# Shaping a minibinder for a molybdopterin synthase sulfur carrier subunit

The target is the molybdopterin synthase sulfur carrier subunit from Nitrospirota.

Target sequence: MITIKLFALLRDREGAGTLAVTTQAGRVDELLAQIAREYPSLAELITHGSLLVSVNQEFATKESAVRDGDEVALMPPFSGG

Starting minibinder: MSPAKREAVLRGLSEIIVLADSVSDPDEQQELIDLVNKIAEGYGVELEEVLRFMRENGFPPSREMIRKLRAAAAARQ

Folding the sequences together gives this model.
Amino acid sequence: MITIKLFALLRDREGAGTLAVTTQAGRVDELLAQIAREYPSLAELITHGSLLVSVNQEFATKESAVRDGDEVALMPPFSGG
Amino acid sequence: MSPAKREAVLRGLSEIIVLADSVSDPDEQQELIDLVNKIAEGYGVELEEVLRFMRENGFPPSREMIRKLRAAAAARQ
Repeated sequence: MITIKLFALLRDREGAGTLAVTTQAGRVDELLAQIAREYPSLAELITHGSLLVSVNQEFATKESAVRDGDEVALMPPFSGG
Repeated sequence: MSPAKREAVLRGLSEIIVLADSVSDPDEQQELIDLVNKIAEGYGVELEEVLRFMRENGFPPSREMIRKLRAAAAARQ
């Protein structure tokens, strides 16, 4: 199980700050694809947005590894302050 | 850490701070503030370096946000 922390517009759209996701994904991009399928409210932001992602308090890319027990934060990009 | 990597980290932390300044829920805001400090600590970046980067690039945080960030950093160290 991976803990997903949602912030700002993502939290607003889903109505929750935390998701618990059971997954076979080994990479951030695979995890995000599963979340988009399972949480339609987030799909547009995940598919078309440039999200800022951290895994266990380190900045991550779409190719970064994820593992069971990880904490992943998803944040929308800022639009100039 | 390379200068390019350091700049990328500073830019990423700045983005989280701007986001934190934009949220109205104080618990959510505190979660973002704590995340900034944890990421900065992991990369060996001082909070004051991030704040200077933001000022130099023309998007300083609000005075309230600066105060909250400094308080959270002091509480951990």

Nothing here is measured in a lab: every structure and every outcome is a computed prediction.

## Helix 1 and target F78

The first variant makes the change E15Q in binder helix 1, where E15 rests against target F78. The binder bearing E15Q is predicted to engage the target about as tightly as the starting design, which remains the working design. Q15 keeps the contact, so the negative charge seems to matter little at this stage.

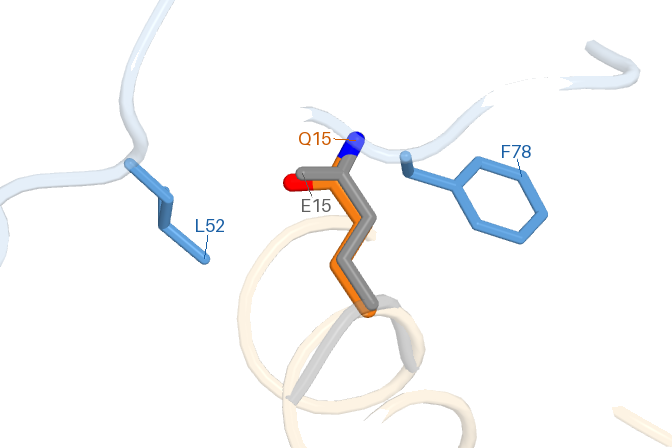
E15Q near target L52 and F78, with the old side chain gray, the new one orange and the target's residues blue. In every panel, a dashed line is a polar contact in that particular model; the description keeps to bonds found in a majority of the models.

The next variant combines L13F, E15A and L19I. Binder L13 touches target F59, E15 touches target F78, and L19 lies across target A8, M75 and P76. With these changes in place, predicted binding falls, and they are dropped. F13 and A15 keep their partners and binder V9 picks up target F59, but I19 no longer reaches target A8. Isoleucine branches close to the backbone and may fit this spot less well, though any of the changes could be responsible.

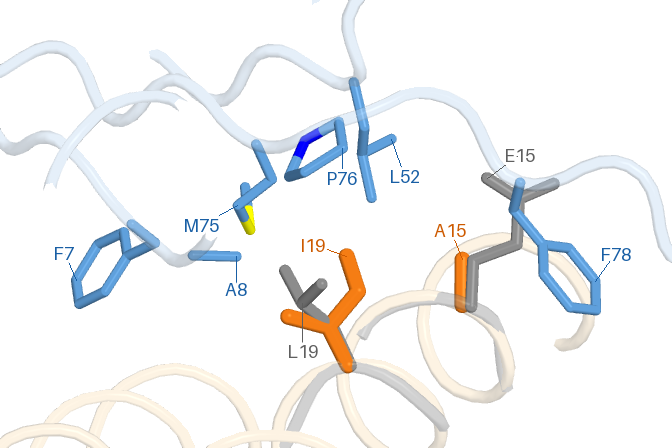
L19I and E15A with target F7, A8, L52, M75, P76 and F78.

## The loop and the start of helix 2

V23W replaces a binder loop residue that sits against target A8. Carrying V23W, the binder is expected to attach less firmly, so valine stays. W23 touches target D12 as well as A8, and binder E28 gains target F7. Added contact need not help: a bulky ring beside an aspartate may hinder the charged group's access to water.

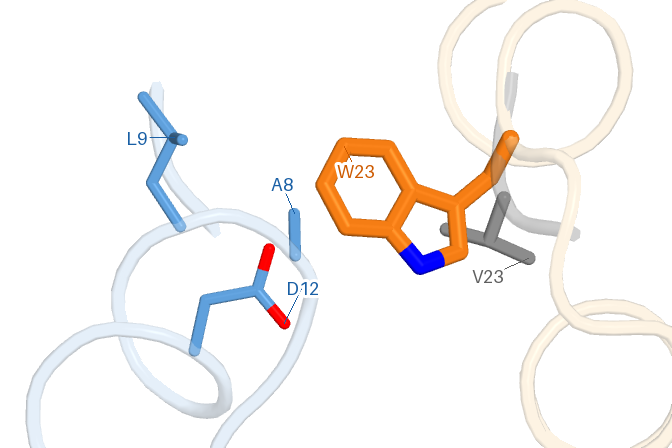
V23W beside target A8, L9 and D12.

Another variant pairs V23L, at the same contact with target A8, with E28R in helix 2. Binder E28 forms a salt bridge with target R11 and a hydrogen bond to the backbone of target A8. In terms of predicted binding, the pair is a step backward and is set aside. L23 still touches target A8, but R28 loses both polar interactions and brings a positive charge close to target R11. Repulsion is a likely cause, although E28R is not tested alone.

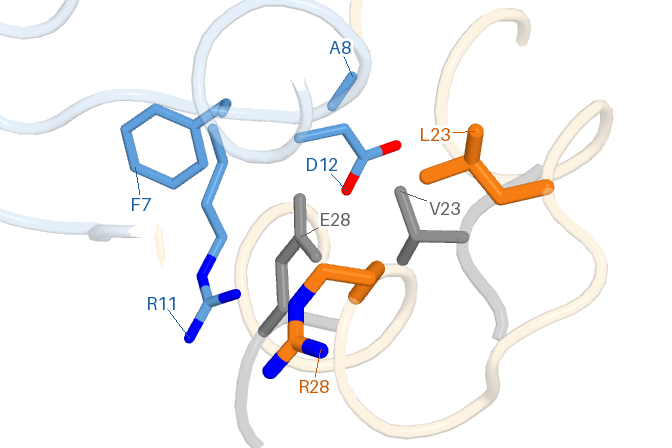
E28R and V23L with target F7, A8, R11 and D12.

Q30M changes a helix 2 residue that has no stable contact with the target. The binder bearing Q30M engages the target more tightly in the prediction, and it becomes the working design. M30 makes no lasting contact either, so the interface does not explain the gain. Methionine suits helices and might steady the binder's fold.

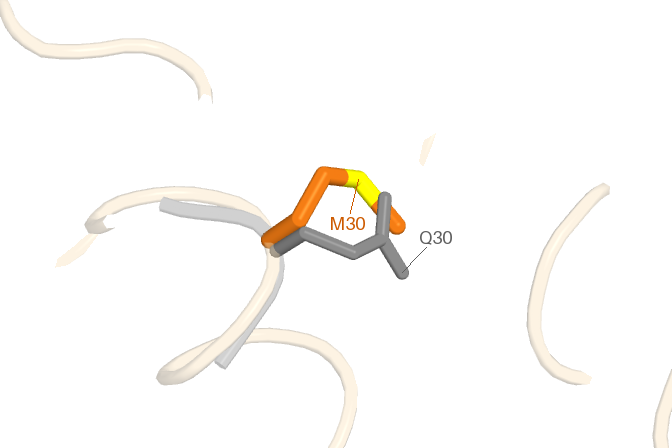
Q30M, with no target residue near enough to be drawn.

## The face along target L52, P76 and F78

E15M puts a flexible, nonpolar side chain where binder E15 meets target F78. With E15M in place, computed binding stays about level, and glutamate is retained. M15 only grazes target L52, P77 and F78, perhaps too lightly for its hydrophobicity to pay off.

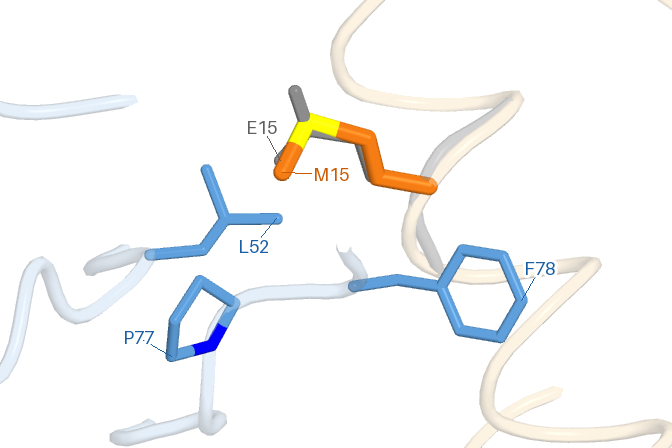
E15M near target L52, P77 and F78.

G12L and E15R come next, together. Binder G12 lies just within reach of target L52 and F59, while E15 leans on target F78. Carrying both, the binder is predicted to attach less firmly, and neither is kept. L12 presses against target L52 and F59, and R15 forms a hydrogen bond to the backbone of target P77, but binder positions 15 and 18 both lose target F78. A side chain in place of glycine may push the helix off its seat, or the arginine may be at fault.

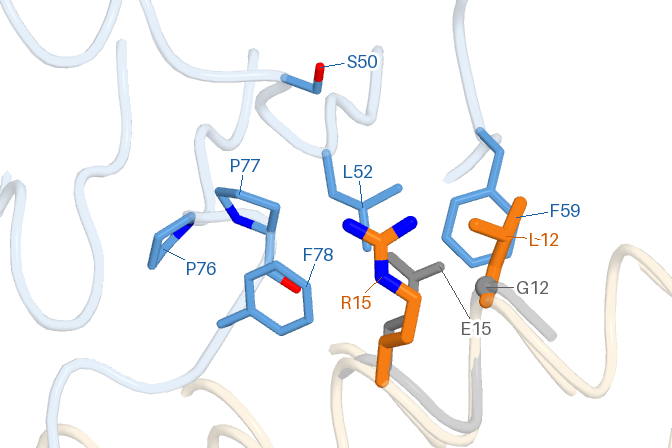
E15R and G12L with target S50, L52, F59, P76, P77 and F78.

The following variant combines L19H, S22R and G42R. Binder L19 covers target A8, M75 and P76, whereas S22 in helix 1 and G42 in helix 2 have no consistent partner. In terms of modelled binding, this is an improvement, and all three changes enter the working design.

H19 keeps the leucine's contacts and adds a hydrogen bond to the backbone of target P76. R22 reaches target F78, and R42 forms a salt bridge with target E58. Binder E15 also gains a hydrogen bond to the backbone of target F78, while V23 loses target A8 and L35 loses its firm contact with target M75. The new polar pairings plausibly outweigh the lost packing, but no single change can take the credit.

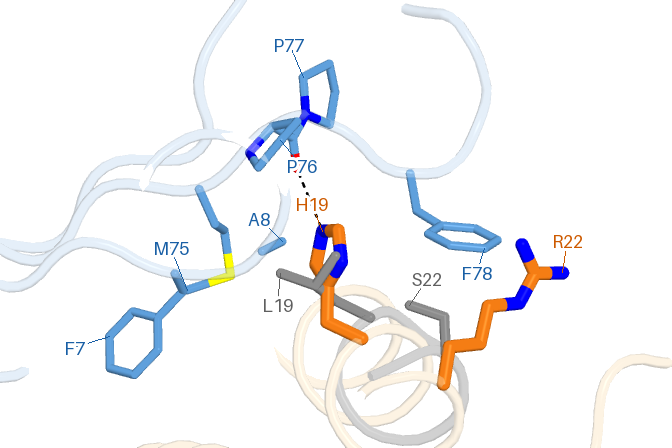
L19H and S22R with target F7, A8, M75, P76, P77 and F78.

E15R now appears with R22S and R55A. Binder E15 and R22 both touch target F78, the glutamate through its new hydrogen bond, and R55 in helix 3 has no steady contact. The binder bearing these changes is expected to engage the target far less tightly, so the working design stands. R15 lies against target L52 and F78 without the hydrogen bond, and S22 and A55 have no stable partner. Binder L35 regains target M75, but H19 loses its packing on target M75 and P76, and L32 also leaves M75. This suggests a shifted fit across the hydrophobic surface, though the cause is not isolated.

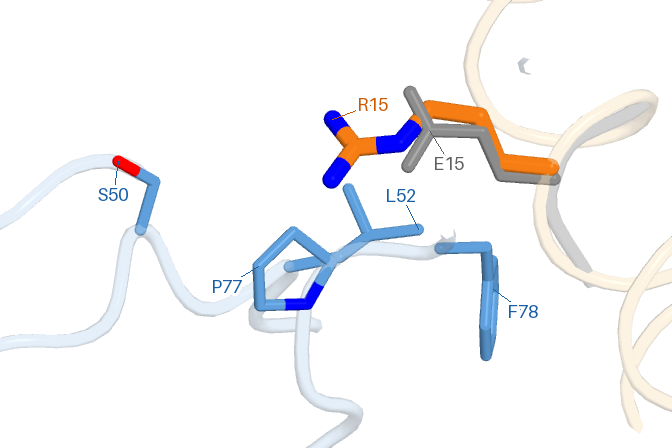
E15R with target S50, L52, P77 and F78.

## Around target F59

V9Y enlarges a helix 1 residue that sits against target F59 in the working design. With V9Y in place, predicted binding falls sharply, and the change is discarded. Y9 only brushes target F59, and new contacts from binder E28 to target F7 and from binder E31 to target K5 do not compensate. The ring is probably too large to settle where valine does.

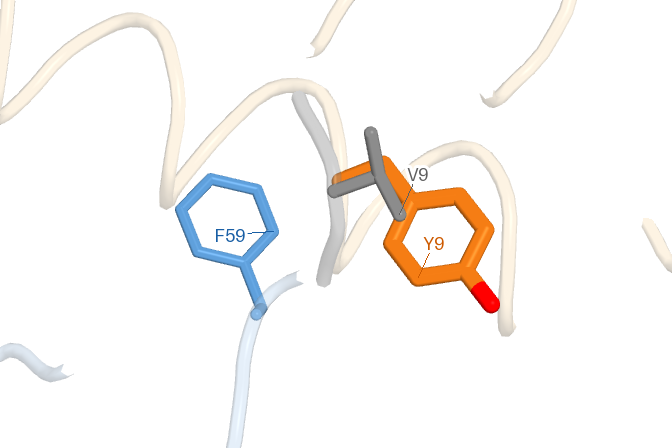
V9Y next to target F59.

Y43L changes a helix 2 residue that lies against target E58 and F59 and forms a hydrogen bond to the backbone of F59. Carrying Y43L, the binder is predicted to attach much less firmly, so tyrosine stays. L43 has no lasting contact with the target, although binder R42 picks up target Q57. Leucine is shorter and lacks a hydroxyl, so it likely forfeits the packing and the hydrogen bond together.

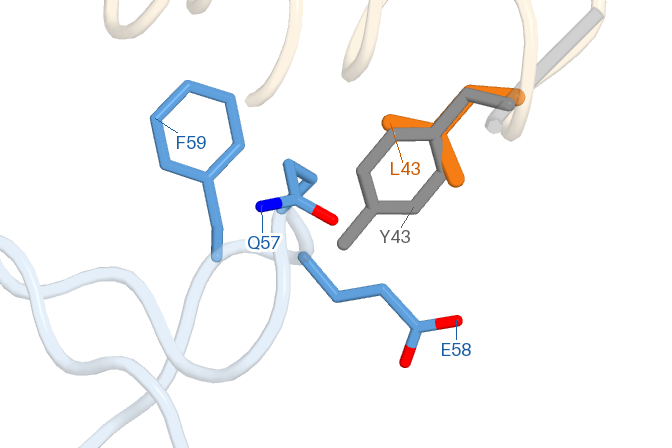
Y43L with target Q57, E58 and F59.

## The flanks at target F78, F59 and E58

V18L and R22S alter two helix 1 residues that both touch target F78. In terms of computed binding, the pair is an improvement and becomes part of the working design. L18 and S22 both maintain that contact. Leucine reaches further than valine and favors a helix more, which may explain the gain. R22S has now appeared in both a loss and a gain, so its own effect is unclear, but arginine is evidently dispensable here.

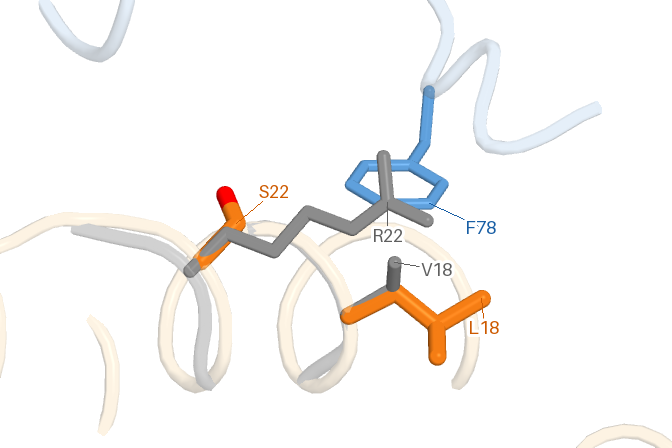
R22S and V18L beside target F78.

V9I adds one carbon to the binder side chain resting on target F59. The binder bearing V9I is predicted to engage the target about as tightly as the working design, which keeps valine. I9 holds the contact, while binder Y43 loses its packing on the same ring. Set beside V9Y, this suggests room for a compact aliphatic residue but little more.

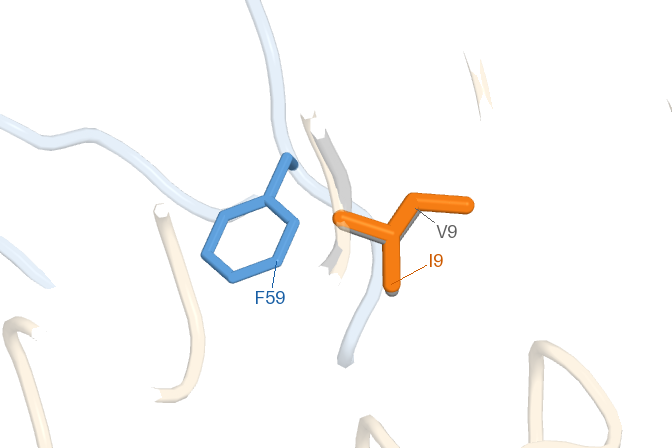
V9I next to target F59.

The next variant brings together L18V, R42K and P60E. Binder L18 touches target F78, R42 is salt-bridged to target E58, and P60 sits in a loop with no steady target contact. With these changes in place, modelled binding falls, and none is carried forward. V18 still touches target F78, but binder S22 no longer does. K42 stays against target E58 yet trades the salt bridge for a hydrogen bond to the backbone of target N56, and E60 finds no partner. The result fits a preference for L18 and R42, though losing the loop's rigid proline could also matter.

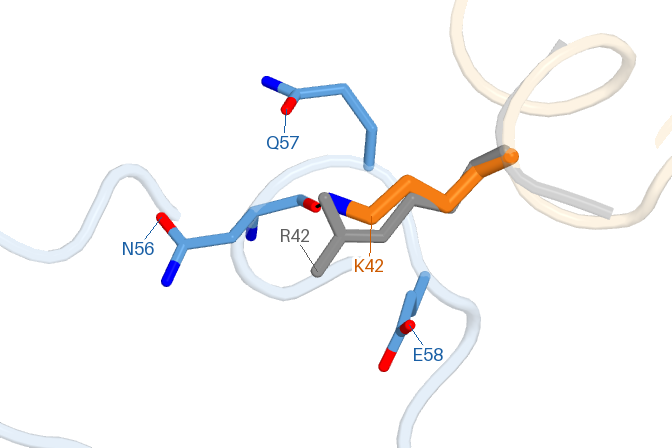
R42K with target N56, Q57 and E58.

## Near target L52 and M75

G12D, E15A and L35K are tried together. Binder G12 skims target L52 and F59, E15 forms a hydrogen bond to the backbone of target F78, and L35 lightly touches target F7, S54, A73 and M75. Carrying this set, the binder is expected to attach far less firmly, and the working design is unchanged. The prediction finds no reliable placement on the target, so new contacts cannot be read. Putting two charges against a largely nonpolar surface while removing a hydrogen bond is a plausible cause.

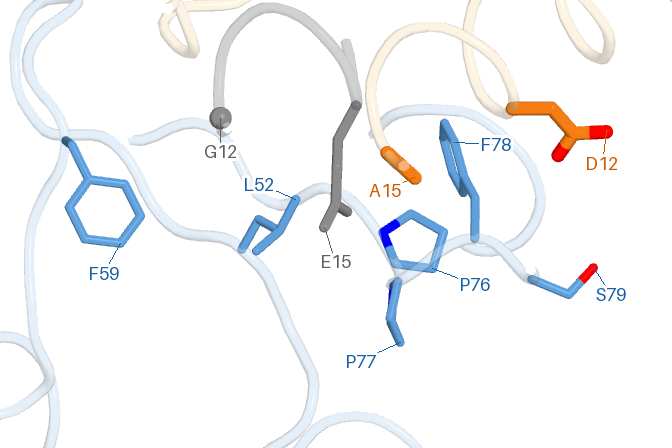
E15A and G12D with target L52, F59, P76, P77, F78 and S79.

G12W and E15Y place aromatic rings at the binder's light contact with target L52 and F59 and at its hydrogen bond to target F78. In terms of predicted binding, this is a large step backward, and both are dropped. W12 touches target L52, V53 and F59, and Y15 touches target L52 and F78 without the hydrogen bond. Meanwhile, binder I16 loses target L52, S22 loses target F78, and L32 loses target M75. The rings may act as wedges that hold the helices away.

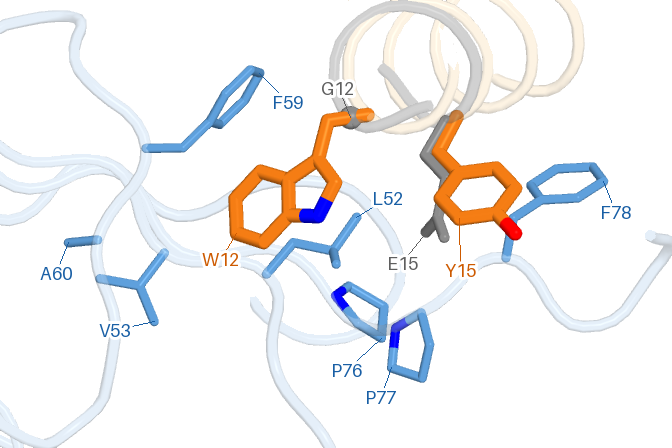
E15Y and G12W with target L52, V53, F59, A60, P76, P77 and F78.

## What this target wants from a binder

The best design carries V18L, L19H, Q30M and G42R, with position 22 back at serine. Its modelled interface is confident, and its predicted binding is far better than that of the starting design.

Final minibinder: MSPAKREAVLRGLSEIILHADSVSDPDEQMELIDLVNKIAERYGVELEEVLRFMRENGFPPSREMIRKLRAAAAARQ

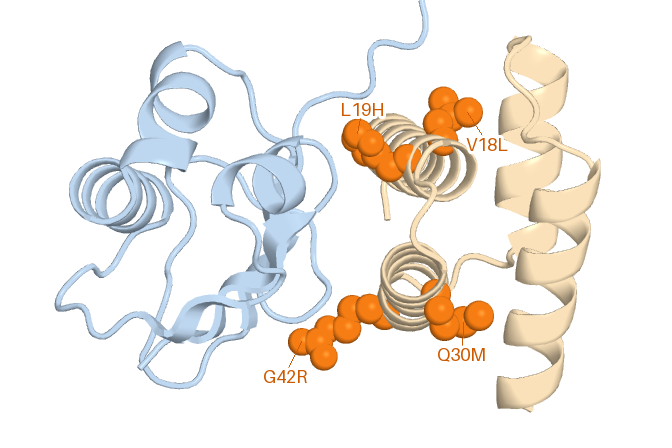
The final complex, with the target pale blue, the binder pale orange and the side chains that differ from the start as orange spheres.

The predictions favor modest aliphatic side chains over the target's exposed hydrophobic surface. Binder V9, L13, I16 and I39 gather around target F59, I16 also covers target L52 and M75, L32 meets target F7 and M75, and L18 lies on target F78. Position 9 accepts valine or isoleucine. Position 12 appears best left as glycine, although every replacement comes with other changes.

Around that surface, the predictions favor side chains that both pack and make a polar bond. The clearest case is binder Y43, which bonds to the backbone of target F59. Binder H19 does likewise at target P76, and E15 bonds to the backbone of target F78, though glutamine and methionine are tolerated at position 15 before that bond appears. Charges complement the target, with binder E28 and E31 facing target R11 and binder R42 facing target E58. Methionine is favored at position 30 for reasons the contacts do not show.

The predictions argue against large rings at binder positions 9 and 23 and against leucine at 43. Less certainly, because the changes come in combinations, they also disfavor bulk or charge at 12, arginine at 15, and a positive charge at 28 or 35.